The starting design was a 74-residue minibinder with three helices, modelled against a bacterial flavin reductase-like domain-containing protein. All structures and outcomes described here came from computation, and none from experiment.

Target sequence: MKRRAIKWQDYAGHIAEALPKGILLTTRAHGKINTMVIGWGGVGINWGRPVFTAYIREHRFTAEQLAQNPAFTVNLPVSGPVDPAVIKICGSQSGRDIDKIAAAHLTPVDGESVAAPAIAELPLTFECKVLYQQLQDMDAYPDDIRAAMYPQDVDSFVCVGPNKDAHYTVMAEIVAAYVLED

Starting binder sequence: QRDPRFFDFTAEERALIAEEIREMLEDFDAEDFKKELADRPDWFRENIGLEKLNADDDDEAIEDLWVLVVQYLQ

Structure prediction before any mutation:
């Protein structure tokens, strides 16, 4: 399997269109690969570098893995949305409880620049190295956002629906961008 | 206009939607997920109101419900 290098700028519009329908963010720590569905985020420039920005609830398994290995890949098709079956499996459960990669029939491919894998079935790949990660301040949310997104009576490990956890803002440099090809 | 209006739901409506989404994601295999989405405009009409999705018909509602499901995974 080979990597065809791309300019991230040529796919910024595709990323923006794909995000609301869900794409994958993939991490690895202590030999375990995890992935999650993200529907928020973006690409842009910060510190003069290409940056992928992600938002991850404090106690998601992904956040635990990023604390150990501050790198990830973003994984999506070259065109169109991620398969709904992958969204269901990867978005509705914690990687603490299942092997999502196996359950979704995904094939990890070693990263070229970071110690987190690409996914063969989602060949458009951004390898990202975390530059900044900060837990959002609960007091800084407007009241309506805090009430809707962060109900303090819903446990951290509820995977579907709002829960009590604030999000980390994760800003990561795009250190490689490519499409996987046979 | 394709914003699913998550912030326009009341707390009670968000709880009902979250419960329905959990059941949808737990109660069928991956092959039936599109079918579950196709059935949800009727559930919305009965419990919430389809206008809350900013949708005029079922095809628009199905697209907005996919986006809404992804919001509930964040």

The binder's N-terminal loop lay against target Ile145, Ala148, Met149 and Pro162. Its first helix crossed target Val160 and Lys88, and its second rested on target Pro84. The third ran past target Pro20 and Lys21 and brought the binder's terminal Gln74 to target residues 37–40. Each variant was made from the best design so far, the incumbent, and compared with it.

The predicted verdict on Phe7Thr, Lys34Glu and Leu73Ile was reduced binding. The smaller Thr7 kept target Ile145 and reached Asp144 but gave up Ala148 and Met149. Glu34, in the second helix, lost the packing that lysine had made on target Pro84, while Ile73 preserved leucine's contacts with target Val37, Gly91 and Arg60. Thinner packing at positions 7 and 34 may have been responsible, and the starting design remained the incumbent.

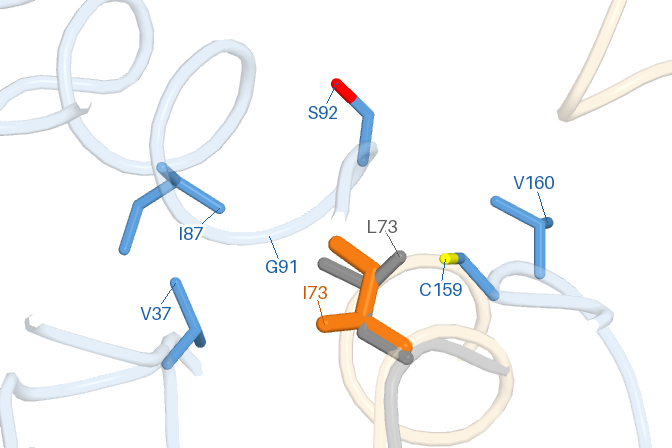
Leu73Ile is shown near target Val37, Gly91 and Val160, with the old side chain gray, the new one orange and target residues blue. Throughout, dashed lines are the polar contacts of just the one model drawn; the discussion ignores those that don't recur across predictions.

The variant carrying Phe7Arg, Phe33Tyr and Gln74Phe was predicted to associate far less readily than the incumbent. It adopted a different pose, in which Arg7 had no stable contact with the nonpolar patch that phenylalanine had covered. Tyr33 hydrogen-bonded to the backbone of target Val160 instead of packing on Pro84. Phe74 lay against target Ile87, Lys88, Gly91 and Ser92, abandoning glutamine's hydrogen bonds to the Val37 and Gly39 backbone, which a phenyl ring cannot make.

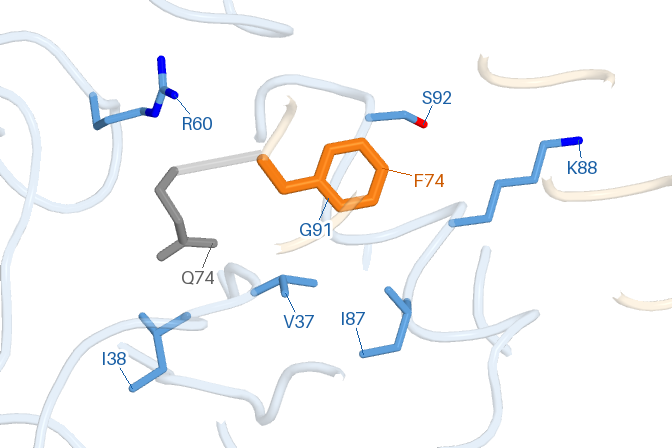
Gln74Phe is shown with target Val37, Arg60, Ile87 and Lys88.

Once Arg22Ile, Phe28Glu and Gln74Trp were introduced, the binder became far weaker in prediction. No reliable pose emerged, so only the former contacts could be examined. Binder Arg22 had hydrogen-bonded to the backbone of target Val160, which isoleucine's side chain cannot do, and Phe28 had packed on target Lys88. Tryptophan may also have been too bulky for the polar site of Gln74.

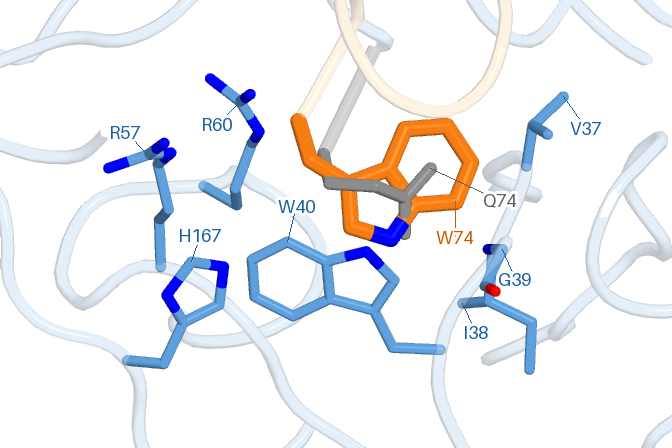
Gln74Trp is shown with target Val37, Gly39, Trp40 and Arg57.

For predicted binding, Phe28Ala, Val67Met and Val70Gln were strongly detrimental. Ala28 retained the backbone hydrogen bond to target Lys88 but not the packing. In the third helix, Met67 only grazed target Pro20, and Gln70 kept Lys21 while losing Pro20 and Gly22. Hydrogen bonds from binder Leu73 to Arg60 and from Gln74 to Val37 also disappeared. The compact valines probably fitted this surface better than longer, flexible side chains.

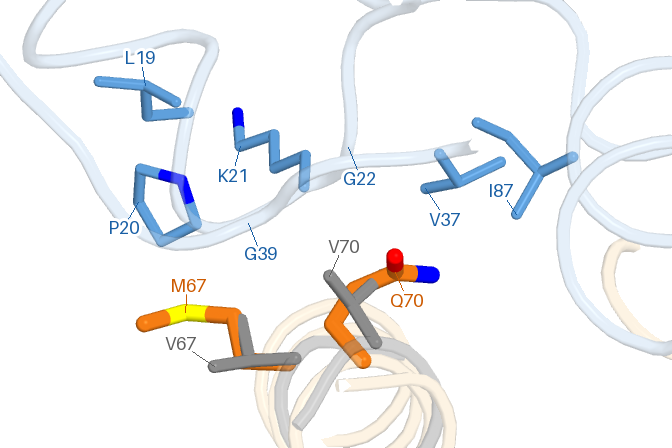
Val70Gln and Val67Met are shown with target Pro20, Lys21 and Gly22.

The computed verdict on Phe7Val, Thr10Ser and Arg45Lys was greatly reduced binding. The pose shifted and Val7 had no lasting hold on the target. Binder Phe6 lost Met149 and Pro162, and Arg14 lost Ala148. Positions 10 and 45 made no stable contact before or after, so the edit at position 7 was the likeliest cause, although effects on the binder's own fold could not be excluded.

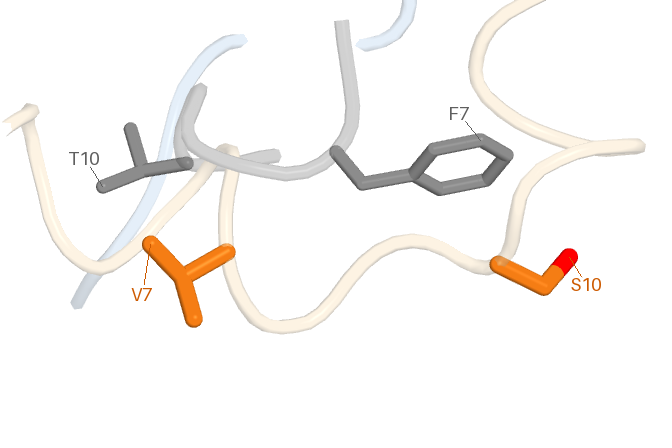
Phe7Val and Thr10Ser are shown with the old binder laid onto the new pose and no target residue close enough to draw.

With Phe6Leu, Arg14Gln and Gln71Lys, the binder was expected to associate much less readily. The model could not place it with confidence. Binder Phe6 and Arg14 had both packed on target Ala148, and Gln71 had hydrogen-bonded to target Trp40. Three contacting side chains had changed at once, and their effects could not be separated.

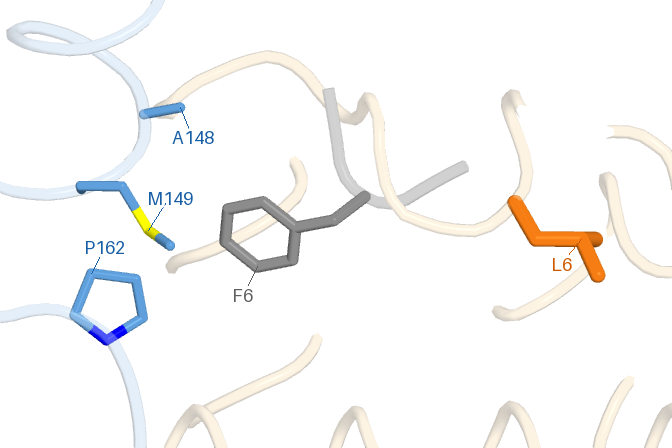
Phe6Leu is shown with target Ala148, Met149 and Pro162, the variant laid onto the earlier design's pose.

Introducing Phe7Thr, Phe28Ser and Leu73Ile made a tighter predicted binder. This time Thr7 retained target Ile145, Ala148 and Met149. Ser28 only brushed target Lys88, but binder Asp27 gained a backbone hydrogen bond to it. Ile73 kept Gly91 and Arg60 while losing Val37. Near target Val160, binder Tyr72 gained packing, whereas Ile21 lost its contact and Arg22 its hydrogen bond.

These mixed changes did not clearly explain the gain. The first variant had shared Phe7Thr and Leu73Ile, so the difference lay in adding Phe28Ser, retaining Lys34, or both. All three edits were carried forward in the new incumbent.

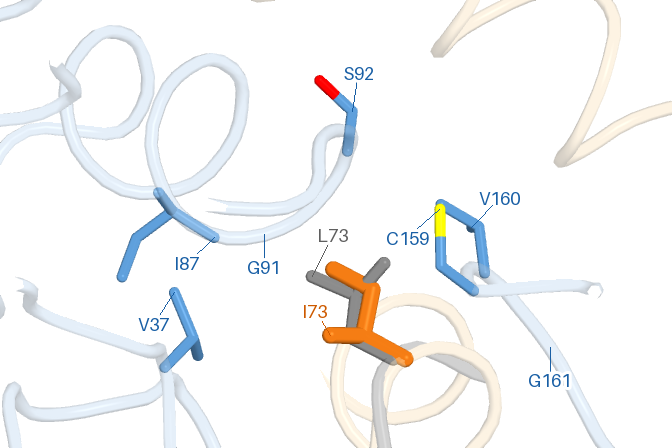
Leu73Ile is shown with target Val37, Gly91, Val160 and Gly161.

Asp29Asn, Lys34Gly and Gln71Lys were highly detrimental to modelled binding. Position 29 still touched target Lys88 only lightly, as position 71 did Trp40 and Met149. Gly34 lost most of the contact with target Pro84, and glycine may also have loosened the second helix. Farther away, binder Phe6 lost Met149 and Thr7 lost Ile145 and Ala148, despite some added contacts at Val160 and Lys88.

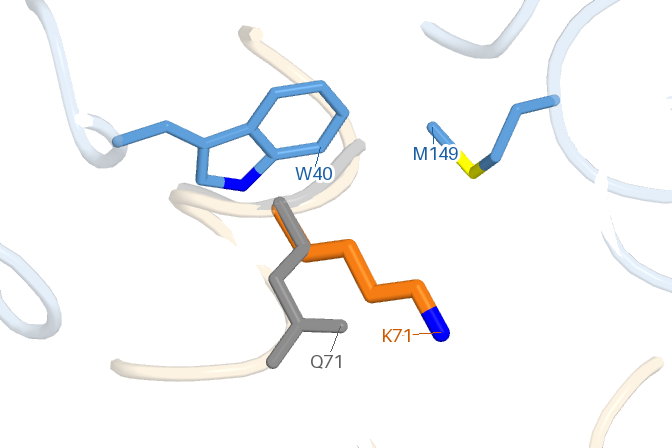
Gln71Lys is shown with target Trp40 and Met149.

The verdict on Met24Gly, Ser28Ala and Val67Ile was a predicted reduction in binding. Gly24 skimmed target Lys88 as methionine had, Ala28 lost serine's faint contact with it, and Ile67 still packed on target Pro20. Neighboring contacts rearranged, with binder Leu25 and Ala30 engaging Lys88 while Phe33 left both Lys88 and Pro84. A glycine in the first helix may have unsettled this region.

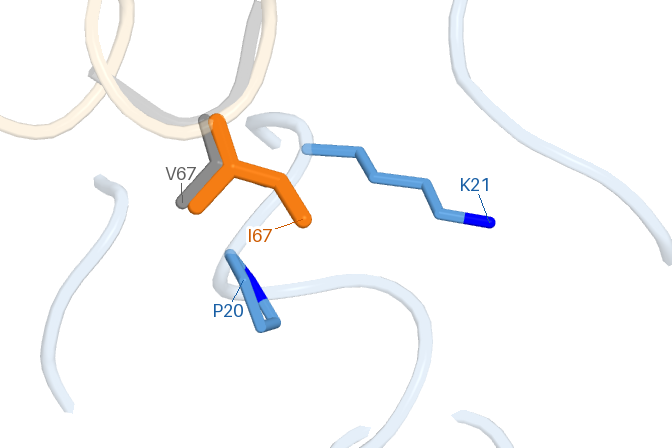
Val67Ile is shown with target Pro20 and Lys21.

The variant bearing Asp3Leu, Phe6Leu and Asp59Ala was predicted to associate more readily than the incumbent. In the N-terminal loop, Leu3 packed on target Pro20, which aspartate had hardly reached, and Leu6 covered Pro162 as well as Met149. Position 59 made no stable contact in either form. Binder Ile21 regained Val160 and Leu25 packed on Lys88, while Thr7 gained Asp144 but lost Ala148 and Met149.

Nonpolar leucines plausibly suited the two proline rings, although no edit was tested alone. The result also suggested that Phe6Leu had not by itself caused the earlier loss of a pose. This variant became the incumbent, with all three edits retained.

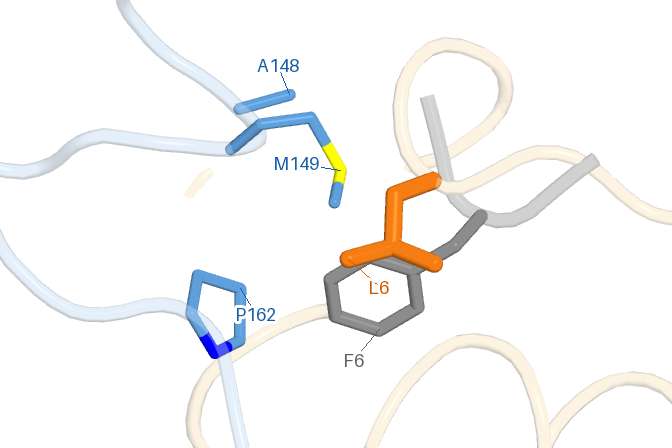
Phe6Leu is shown with target Ala148, Met149 and Pro162.

Once Ala18Tyr, Ile62Thr and Trp66Leu were in place, the modelled binder was neither appreciably tighter nor weaker. Tyr18 reached from the first helix to target Val160 and Gly161, where alanine had made no stable contact. Leu66 kept packing on target Lys21 but lost tryptophan's hydrogen bond to that residue's backbone and its contact with Pro84. Position 62 stayed off the interface. Gains and losses appeared to cancel, and the incumbent stood.

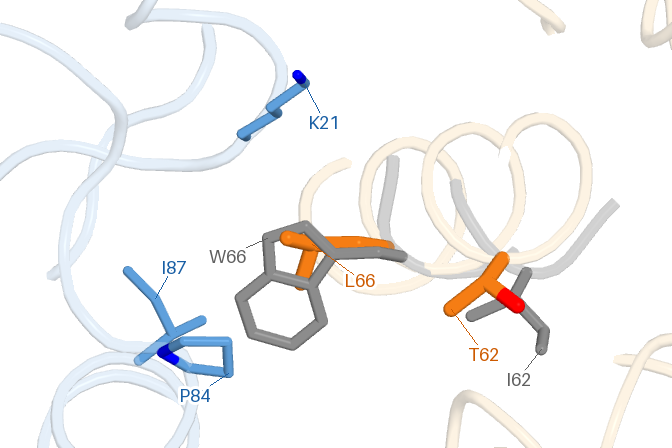
Trp66Leu and Ile62Thr are shown with target Lys21, Pro84 and Ile87.

For predicted binding, Asp29Asn, Ala30Ile and Gln71Arg were severely detrimental. No dependable pose was obtained. In the incumbent, the backbone of Asp29 had hydrogen-bonded to target Lys88, Ala30 had packed on Lys88 and Ile89, and Gln71 had hydrogen-bonded to Trp40. Isoleucine may have crowded the loop, and the other two edits both added net positive charge against a site containing several lysines and arginines.

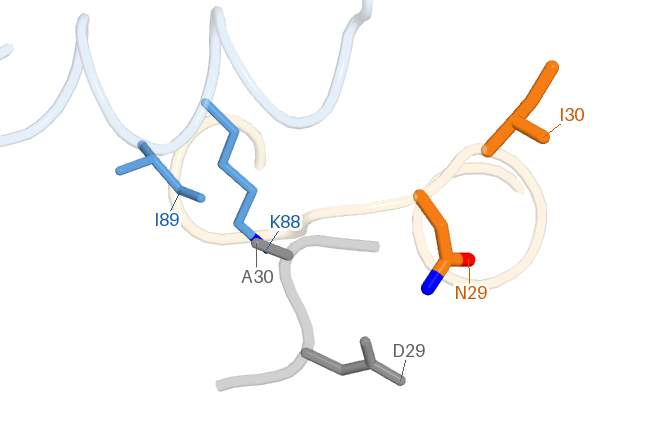
Ala30Ile and Asp29Asn are shown with target Lys88 and Ile89, the variant laid onto the earlier design's pose.

The computed verdict on Ala18Tyr, Leu50Ala and Trp66Leu was essentially unchanged binding. Tyr18 again packed on target Val160 and Gly161 while binder Ile21 lost Val160, and Leu66 again kept only its packing on Lys21. Position 50 lay outside the interface. The close match to the Ile62Thr variant suggested that neither of these noncontacting edits mattered much, and the incumbent was kept.

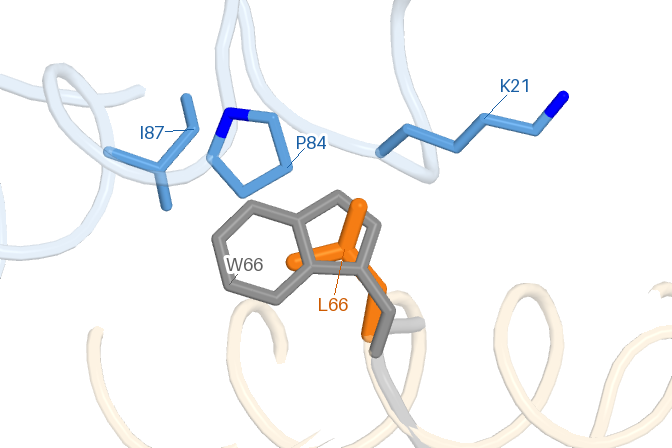
Trp66Leu is shown with target Lys21, Pro84 and Ile87.

The Arg22Met, Tyr72Ile and Gln74Tyr variant was expected to associate far less readily. In a shifted pose, Met22 lost arginine's hydrogen bond and packing at target Val160, and Ile72 scarcely met Gly161 and Pro162, which tyrosine had covered. Tyr74 lay on target Ile87, Gly91 and Ser92, giving up glutamine's hydrogen bonds to the Gly39, Trp40 and Tyr55 backbone. As with Phe74, the ring seemed ill suited to that polar site.

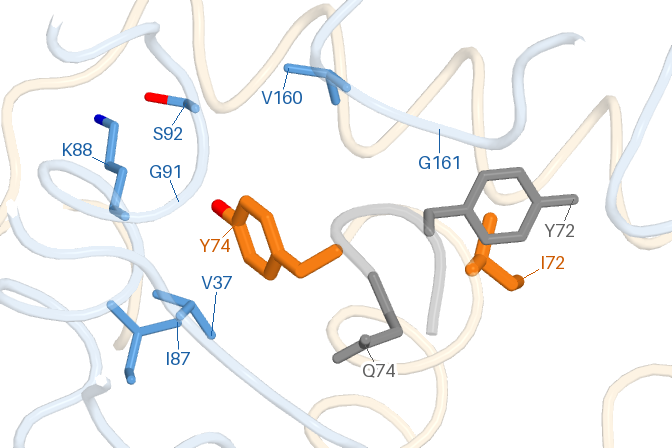
Gln74Tyr and Tyr72Ile are shown with target Ile87, Gly91, Ser92 and Gly161.

After Glu63Leu, Tyr72Asp and Gln74Met were introduced, the binder became much weaker in prediction. It had no trustworthy pose. Leucine could not reproduce the salt bridge from Glu63 to target Lys21, aspartate lacked the ring that had covered Gly161 and Pro162, and methionine lacked the hydrogen-bonding amide of Gln74. Any of these losses could have contributed.

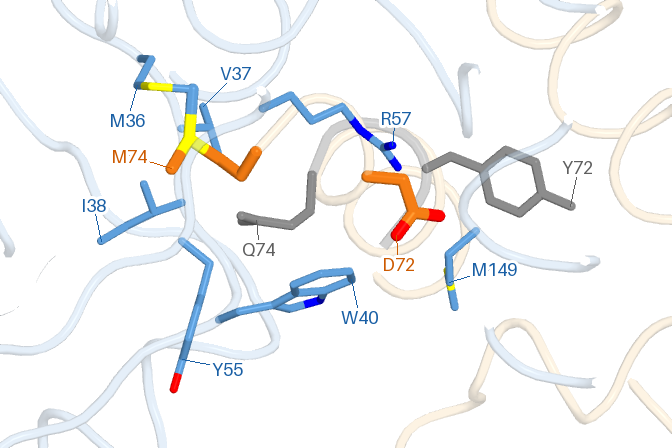
Gln74Met and Tyr72Asp are shown with target Val37, Trp40, Tyr55 and Arg57.

Leu6Tyr, Asp27Ser and Trp66Arg proved strongly detrimental to computed binding. Tyr6 packed on target Ala148 and Met149 but lost Pro162. Ser27 no longer made a backbone hydrogen bond to target Lys88, and binder Asp29 lost its own. Arg66 still packed on target Lys21 and Pro84 without tryptophan's hydrogen bond. Leu66 had also lacked that bond in neutral variants, so a positive charge beside Lys21 was a more plausible liability. A new salt bridge from binder Lys34 to target Asp83 did not compensate.

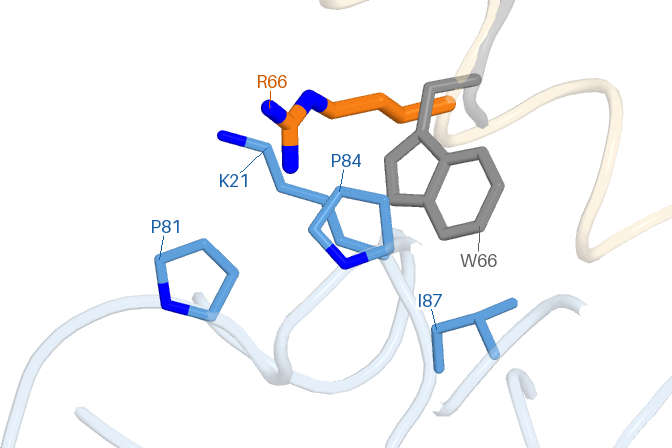
Trp66Arg is shown with target Lys21, Pro81, Pro84 and Ile87.

The best design overall combined Phe7Thr, Phe28Ser and Leu73Ile with Asp3Leu, Phe6Leu and Asp59Ala. It was predicted to bind far better than the starting design, through a confidently modelled interface.

Final binder sequence: QRLPRLTDFTAEERALIAEEIREMLEDSDAEDFKKELADRPDWFRENIGLEKLNADDDAEAIEDLWVLVVQYIQ

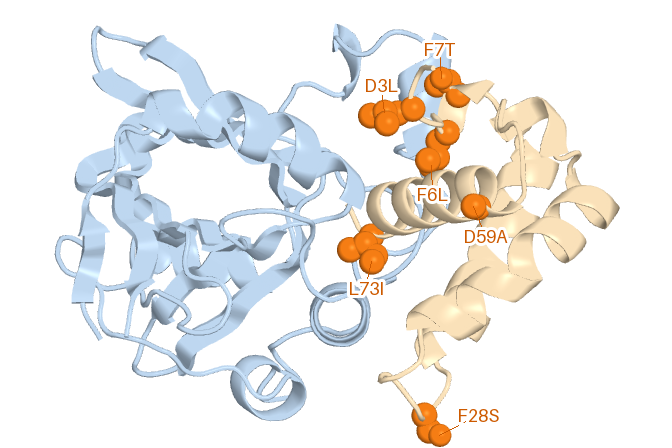
The whole final complex is shown with the target pale blue, the binder pale orange and the side chains that differ from the start as orange spheres.

Because edits came in groups, the preferences at individual positions remained inferences. The predictions favored a binder that kept Gln74 hydrogen-bonded to the target backbone at Gly39, Trp40 and Tyr55, supported by Gln71 at Trp40, Tyr72 on Gly161 and Pro162, and an aliphatic residue 73 on Gly91. They favored nonpolar cover for target Pro20 from Leu3, Val67 and Val70, and for Met149 and Pro162 from Leu6, with Thr7 beside Ile145. Target Val160 was served by binder Ile21, Arg22 and Leu25, and Pro84 by Phe33 and Lys34. Target Lys21 suited an acidic residue 63 and a hydrophobic residue 66, while Lys88 suited backbone hydrogen bonds from a loop of small and acidic residues at 27–30.

The predictions disfavored variants with aromatic residues or methionine at position 74, positive charge at 66 or 71, long flexible side chains at 67 and 70, or glycine within the contacting helices.